The starting design is an 83-residue minibinder that lays its first helix across a strand and loop surface of the YgjP-like metallopeptidase domain-containing protein from Methanobrevibacter, with support from its second helix. All structures and binding effects here are computed, not measured.

Target: MVIKEKIEIEGIPVEVHRKRMKNVYLRVLPDATLRVSAPERVSNDYIIEYVTSNLDWVKQTQERILKNPPKPKIMYKNGEVHKIWGEEYKIQLITNDTIKHAFYDADESIVYLPVRRRSTVNEREKALFELYRSEMKRNIDCFLNKCVPIVGEQPKEIKFRNMKNWGNCRRNKTITLNIKLASKPPICTEYVLIHELCHILEFNHSPRFKALMDGFCPNWREIKKLLNESDD

Starting design: MTEEEYEAAKVLYEKLVFDKNDTDGRAGKAYIQIQRAAAAGDKEAYIYYSTLFNINDPLAATLKGQAAFVKRLIKEYEREQAQ

A model of the two together, with the target as the first chain:
Amino acid sequence: MVIKEKIEIEGIPVEVHRKRMKNVYLRVLPDATLRVSAPERVSNDYIIEYVTSNLDWVKQTQERILKNPPKPKIMYKNGEVHKIWGEEYKIQLITNDTIKHAFYDADESIVYLPVRRRSTVNEREKALFELYRSEMKRNIDCFLNKCVPIVGEQPKEIKFRNMKNWGNCRRNKTITLNIKLASKPPICTEYVLIHELCHILEFNHSPRFKALMDGFCPNWREIKKLLNESDD
Amino acid sequence: MTEEEYEAAKVLYEKLVFDKNDTDGRAGKAYIQIQRAAAAGDKEAYIYYSTLFNINDPLAATLKGQAAFVKRLIKEYEREQAQ
């Protein structure tokens, strides 16, 4: 059994949970709430002293969280906003048998996801990610026509996967691009493709690699920063 | 089939899947436009988008059948190699 109470220490609301345990623990939750877990017999005076002696850490942690709050869980539900080539679209789920592949309407800013009734998060994600895969495949020749002449190298093969990295290049010149690039502005795909083509010339991220990239894609550091933003 | 034909079949399968999905997407766009044309009383748009749907939806079904056939050949080859 956990006994819960709320107190205030130097203007900070504190959630106190008393349960069978040996030590007092402080935790700042993702919503910036300060929680103290304590043994049942520990006095409020002890808890106040413990929190006060750690007050700088508490305040610093709360400020960090409030400045960069955790993102809501992605559910891929109706009305949820997702990006396609850097533009925002609201999800509309479609459960009829007529629509069989996702598509989007730029004029209405709607992305239509065909799913079964009572679809899971994974099923909805797959429907959107198959659209991203199709967008990458539809546009890859346009990106190659721009990027190959800049670098002066041709890939042997281009693959498209959902993966952790934005791209990779194998020694046999097979380049794999992350399908989630279809959610980012097109300049991100240009950068990643130039980056992976550049690995044909210089496999390691050496000073020579960076010098080549400065020539091929002068703004690549800004684009890399844009690409690494965690939104949507 | 030969190993060369197997590699070609994998390439063809990926192309057929992409073409099916792209065609399904075009049919879906046409279907939404049919709904909008009906709501607006726009007879010309209704006929136009109905025609697009009736072309693309059966085409996607054909591509699906072709992809399924090629996939079966790929699976048979892979099963034989695993023995």

On the binder's first helix, Glu14, Phe18 and Asp22 meet a target helix bearing Lys137 and Arg138. Binder Asn21, Asp24 and Tyr31 follow the target loop from Thr98 to His101, while binder Lys29, Ile32 and Arg36 reach the strands carrying target Phe103, Asp105 and Tyr112. From the binder's second helix, Phe53 and Asp57 also touch the loop. Each step mutates the baseline, the best binder so far.

Step 1 changes aspartate 22 to lysine, glycine 28 to alanine and phenylalanine 53 to tyrosine. The originals respectively form a salt bridge with target Arg138, graze Ile99 and Phe103, and rest on Thr98. The variant ranks worse. It docks differently, with binder Ala28 against target Ala211 and Leu212. Putting a positive charge opposite an arginine may disfavor the original placement.

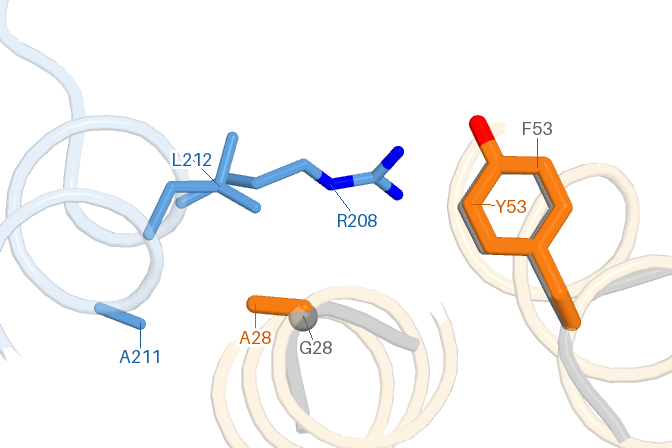
Glycine 28 to alanine and phenylalanine 53 to tyrosine near target Arg208, Ala211 and Leu212, with old side chains gray, new ones orange and target residues blue. In every panel, a dashed line is a polar contact in that particular model; only those that persist from model to model count as bonds in the text.

Step 2 mutates glutamate 14 to aspartate, glycine 28 to lysine, tyrosine 31 to arginine and arginine 36 to lysine. The glutamate and arginine pair with target Lys137 and Asp105, and the glycine and tyrosine lie by target Ile99. Binding is predicted to be far weaker, and no reliable placement emerges. Shorter side chains may keep their charge yet fail to reach their partners.

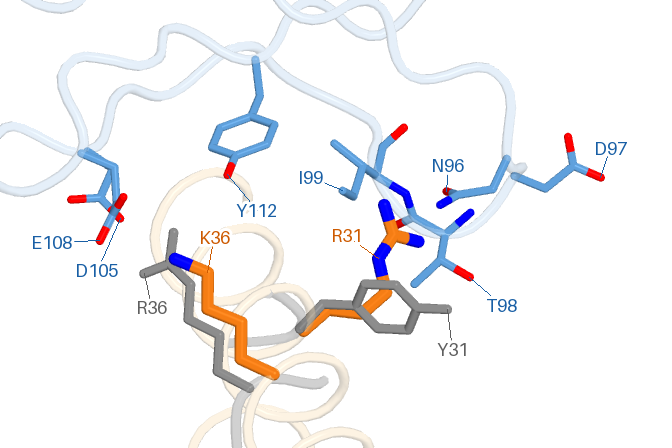
Arginine 36 to lysine and tyrosine 31 to arginine, overlaid on the baseline pose near target Thr98, Ile99, Asp105 and Tyr112.

Step 3 takes glutamate 14 to leucine, phenylalanine 18 to valine, aspartate 22 to serine and arginine 36 to phenylalanine. The first three contact the target helix, and the arginine holds target Asp105 and Tyr112. This combination is predicted to bind worse. The binder shifts, bringing its Leu14 and Val18 onto target Ile99 and Phe103, plausibly because the salt bridges that aligned it are gone.

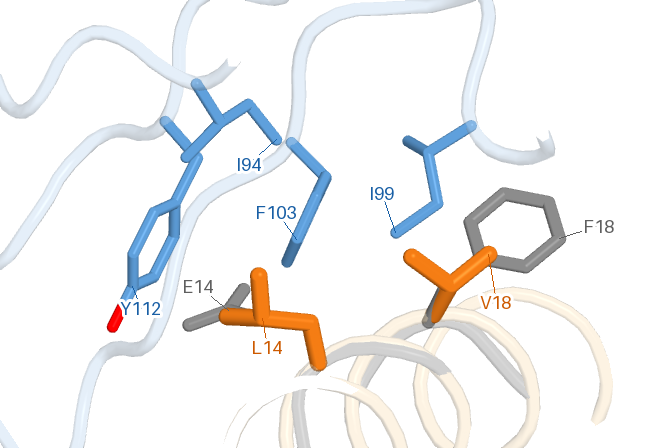
Phenylalanine 18 to valine and glutamate 14 to leucine beside target Ile94, Ile99, Phe103 and Tyr112.

Step 4 combines glutamate 14 to glutamine, asparagine 21 to serine, lysine 29 to glutamate and phenylalanine 53 to histidine. These positions touch target Lys137, His101, Phe103 and Thr98, respectively. The mutations are predicted to diminish binding. In an altered pose, binder Gln14 lies on target Tyr112, while binder Glu29 and His53 find no lasting partner. Losing the charge at 14 may contribute.

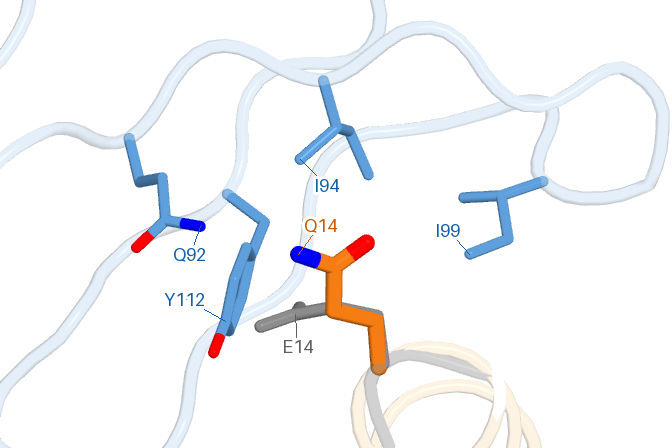
Glutamate 14 to glutamine among target Gln92, Ile94, Ile99 and Tyr112.

Step 5 changes aspartate 22 to asparagine, aspartate 24 to valine, phenylalanine 53 to alanine and aspartate 57 to glutamate. The first pairs with target Arg138, and the others meet target Thr98 or Lys100. The design ranks far worse and cannot be placed with confidence. It may lose its grip on helix and loop together.

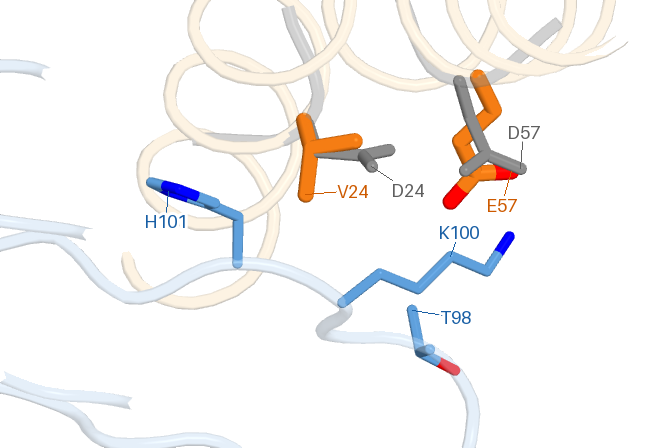
Aspartate 57 to glutamate and aspartate 24 to valine, overlaid on the baseline pose by target Thr98, Lys100 and His101.

Step 6 introduces aspartate 24 to tyrosine, lysine 29 to tyrosine and threonine 62 to isoleucine. The aspartate leans on target Lys100 and the lysine on target Phe103; the threonine has no stable contact. The variant is predicted to bind much more weakly. The binder moves, and of the new residues only Tyr29 brushes the target, at Asp141. Which mutation drives the move is unclear.

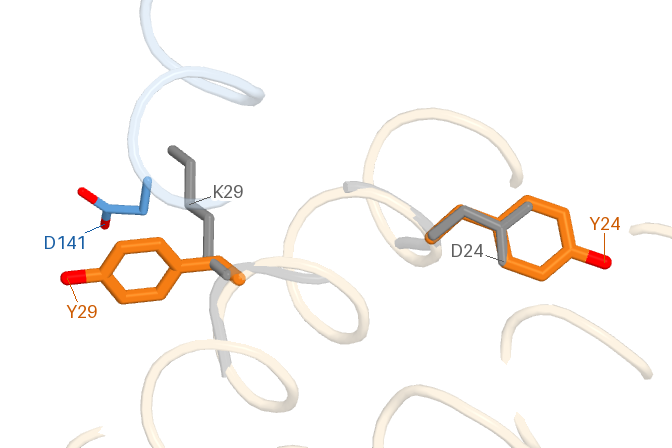
Lysine 29 to tyrosine and aspartate 24 to tyrosine, with target Asp141.

Step 7 makes one mutation, glycine 25 to histidine, where the binder skims target His101, Ala102 and Phe103. It ranks far worse, with no dependable pose. Glycine probably lets the helix approach closely, leaving no room for a ring.

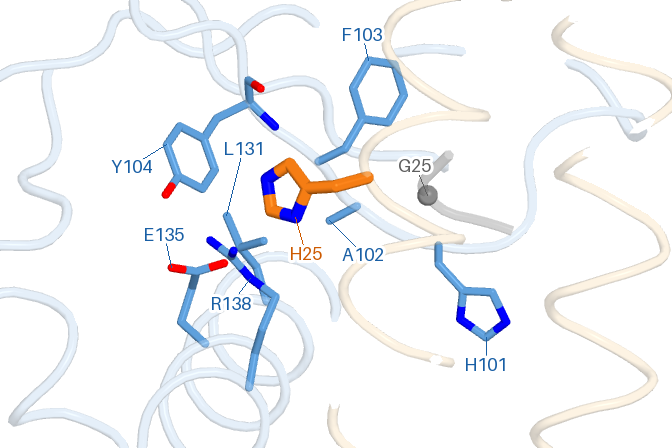
Glycine 25 to histidine amid target His101, Ala102, Phe103 and Arg138.

Step 8 mutates asparagine 21 to leucine, aspartate 24 to serine, glycine 28 to alanine and aspartate 57 to arginine. All border the target loop, with the asparagine on His101 and both aspartates at Lys100. Predicted binding is far worse, and no convincing complex forms. Binder Arg57 may repel the lysine that the aspartate attracts.

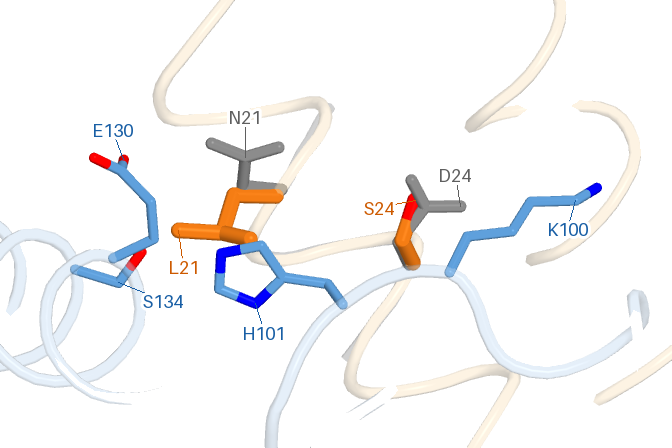
Asparagine 21 to leucine and aspartate 24 to serine, overlaid on the baseline pose near target Lys100, His101, Glu130 and Ser134.

Step 9 changes only aspartate 24 to tryptophan, at a position resting on target Lys100. The variant is predicted to bind more tightly and becomes the baseline. Binder Trp24 lies against the same lysine, although binder Asp57 loses its salt bridge there. The broad ring likely covers the lysine's hydrocarbon stem well enough to outweigh that loss.

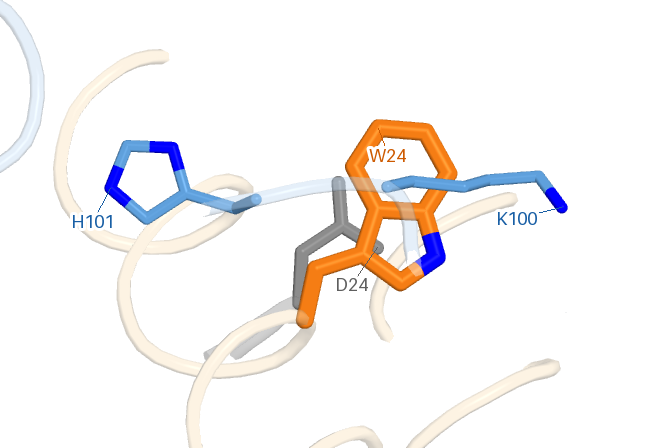
Aspartate 24 to tryptophan beside target Lys100 and His101.

Step 10 takes isoleucine 34 to threonine, at a site with no persistent target contact. The result ranks far worse. The threonine also stays off the target, but binder Glu14 and Phe18 let go of target Lys137, and Phe18 of Ser134, while contacts appear at target Asn96, His101 and Asp105. The isoleucine may support the binder's own packing and so the angle of its helix.

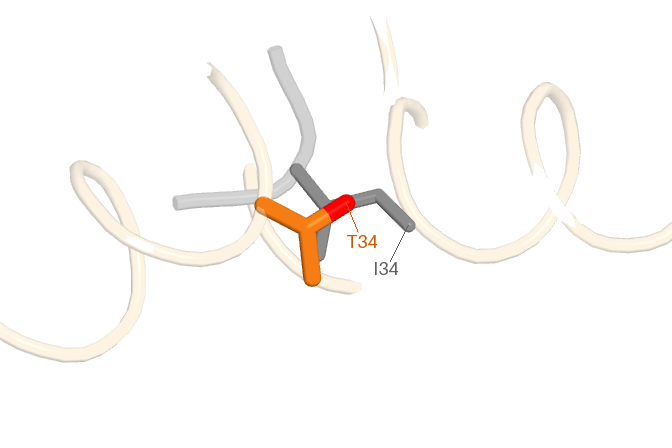
Isoleucine 34 to threonine, with no target residue close enough to draw.

Step 11 tests lysine 29 to tyrosine alone, replacing a side chain that lies on target Phe103. This is predicted to diminish binding greatly. No trustworthy pose results, so contacts offer no explanation.

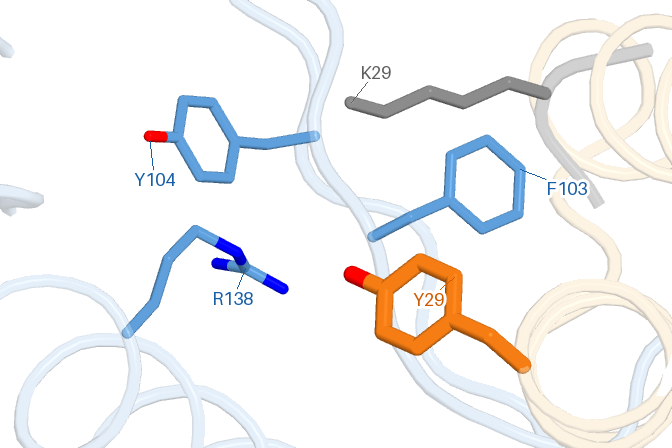
Lysine 29 to tyrosine, overlaid on the baseline pose near target Phe103, Tyr104 and Arg138.

Step 12 joins lysine 29 to tyrosine with lysine 43 to threonine, isoleucine 47 to threonine and tyrosine 49 to tryptophan. Only the first position touches the target, at Phe103. The design is predicted to bind better, and all four mutations carry forward. Binder Tyr29 now spans target Phe103 and Asp105, while the other three remain out of contact. Since the tyrosine alone fares badly, the second-helix changes may adjust the binder to accommodate it.

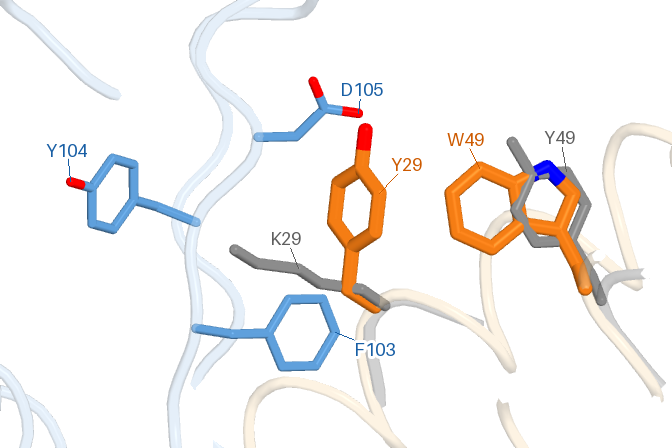
Lysine 29 to tyrosine and tyrosine 49 to tryptophan, with target Phe103, Tyr104 and Asp105.

Step 13 changes asparagine 21 to threonine, tryptophan 24 to glutamine, tyrosine 31 to isoleucine and phenylalanine 53 to threonine. Together the originals cover the target loop from Thr98 to His101. The variant ranks far worse. Binder Gln24 gains a hydrogen bond to target His101, but positions 31 and 53 both release target Thr98. Removing three aromatic rings probably leaves the loop poorly covered.

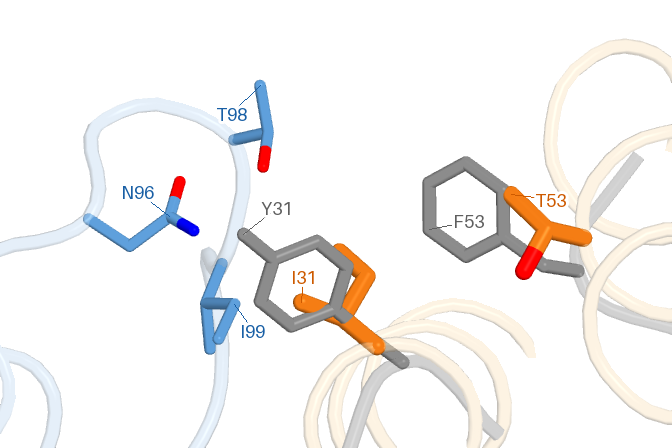
Tyrosine 31 to isoleucine and phenylalanine 53 to threonine by target Asn96, Thr98 and Ile99.

Step 14 mutates phenylalanine 18 to tyrosine, tryptophan 24 to threonine and isoleucine 32 to tyrosine. These sit on the target helix, target Lys100, and target Phe103 and Tyr112, respectively. Much weaker binding is predicted. The binder repositions, its Tyr18 keeping only target Arg138, its Thr24 disengaging and its Tyr32 reaching target Lys146. Tyrosine may be too bulky for the isoleucine's niche.

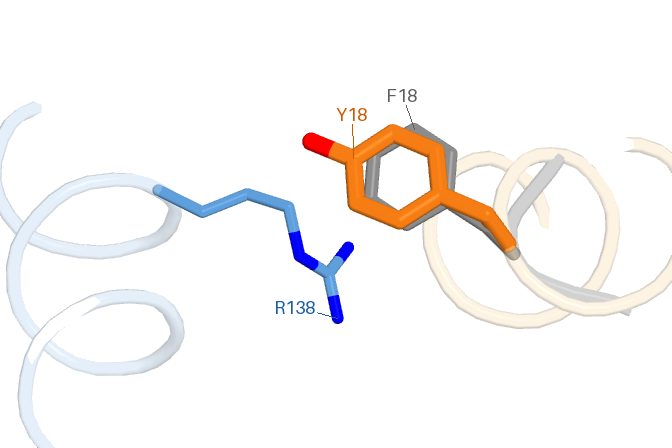
Phenylalanine 18 to tyrosine next to target Arg138.

Step 15 combines aspartate 19 to leucine, threonine 23 to alanine and alanine 60 to glycine, none in steady contact with the target. The set is predicted to boost binding and joins the baseline. The new residues also stay clear, yet binder Tyr31 gains a hydrogen bond to target Asn96, and binder Asp57 recovers its bridge to target Lys100. The effect seems indirect, perhaps through how the helices settle.

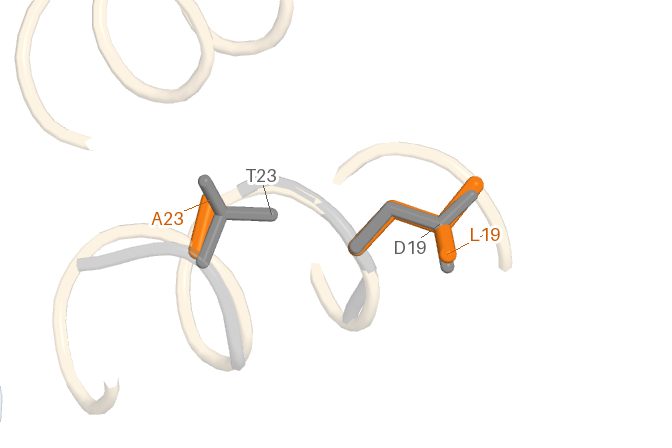
Aspartate 19 to leucine and threonine 23 to alanine, with no target residue near enough to show.

Step 16 changes arginine 36 to tyrosine. The arginine makes a salt bridge with target Asp105 and a hydrogen bond with target Tyr112. The mutant ranks far worse and has no reliable pose. A neutral ring cannot replace the charge pair, which suggests this arginine is an anchor.

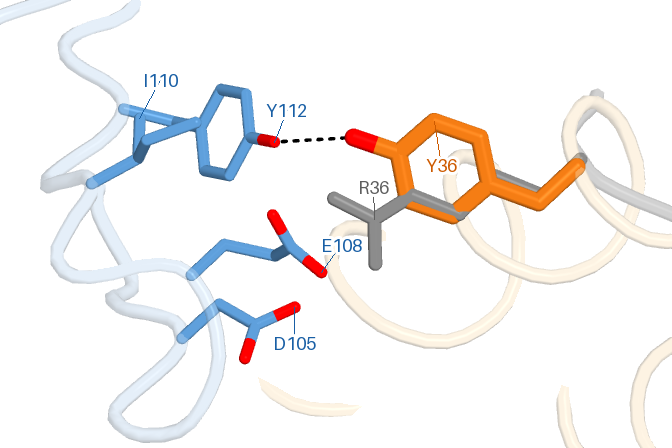
Arginine 36 to tyrosine among target Asp105, Glu108, Ile110 and Tyr112.

Step 17 takes aspartate 22 to glutamate, lengthening the partner of target Arg138. It ranks about the same, so the baseline stands. The salt bridge persists, though binder Tyr31 loses target Asn96. This site appears to accept either acid.

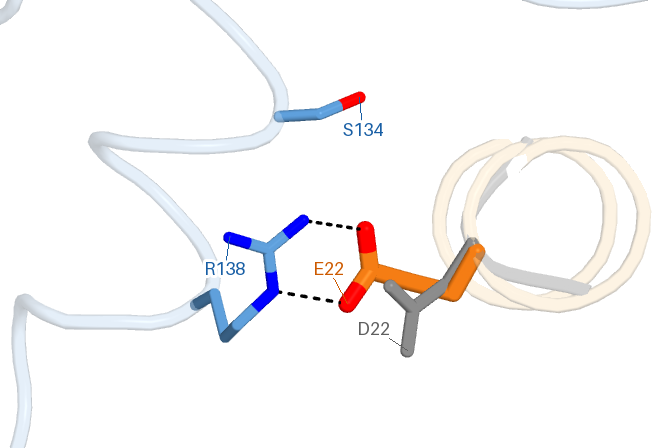
Aspartate 22 to glutamate beside target Ser134 and Arg138.

Step 18 mutates tryptophan 24 to tyrosine, tyrosine 29 to lysine, isoleucine 34 to threonine and lysine 71 to leucine. The tryptophan touches target Lys100 and the tyrosine target Phe103 and Asp105; the others have no lasting contact. The variant is predicted to bind more weakly. Binder Tyr24 keeps the lysine and binder Ile32 picks up target Ile99, but binder Lys29 misses target Asp105. That loss may matter, as may Thr34, which is harmful alone in step 10.

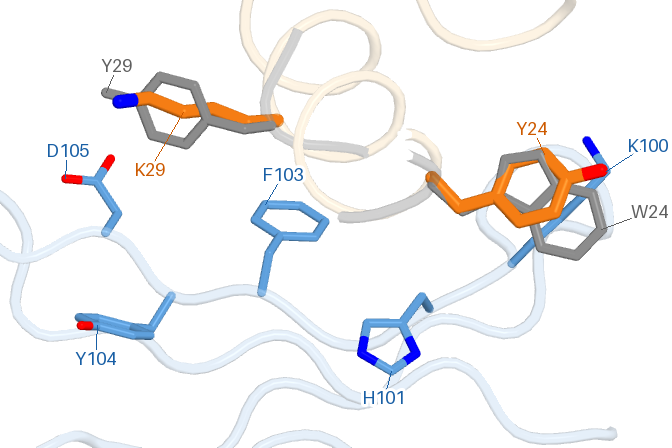
Tyrosine 29 to lysine and tryptophan 24 to tyrosine near target Lys100, His101, Phe103 and Asp105.

The best design is the one from step 15, carrying the mutations of steps 9, 12 and 15. It ranks far better than the start, and its interface is predicted with confidence.

Final design: MTEEEYEAAKVLYEKLVFLKNDAWGRAGYAYIQIQRAAAAGDTEAYTYWSTLFNINDPLGATLKGQAAFVKRLIKEYEREQAQ

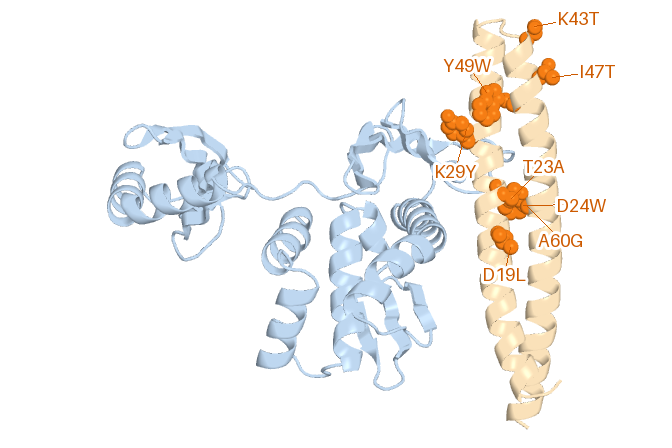
The whole final complex, with the target pale blue, the binder pale orange and side chains that differ from the start as orange spheres.

The predictions favor a binder that matches this target's charges: acids at binder positions 14, 22 and 57 for target Lys137, Arg138 and Lys100, and arginine at 36 for target Asp105 and Tyr112. Between these, they favor aromatic cover, with Phe18 on the target helix and Trp24, Tyr31 and Phe53 along the target loop, where binder Asn21 also sits. Over the target strands they favor compact Ile32, and Tyr29 only when accompanied by the second-helix mutations.

They disfavor bulk at binder Gly25, an aromatic ring in place of Arg36, and threonine in place of Ile34, even though that residue has no steady target contact. Combined mutations that strip the loop of its aromatic partners, or that neutralize or reverse the paired charges, are also best avoided.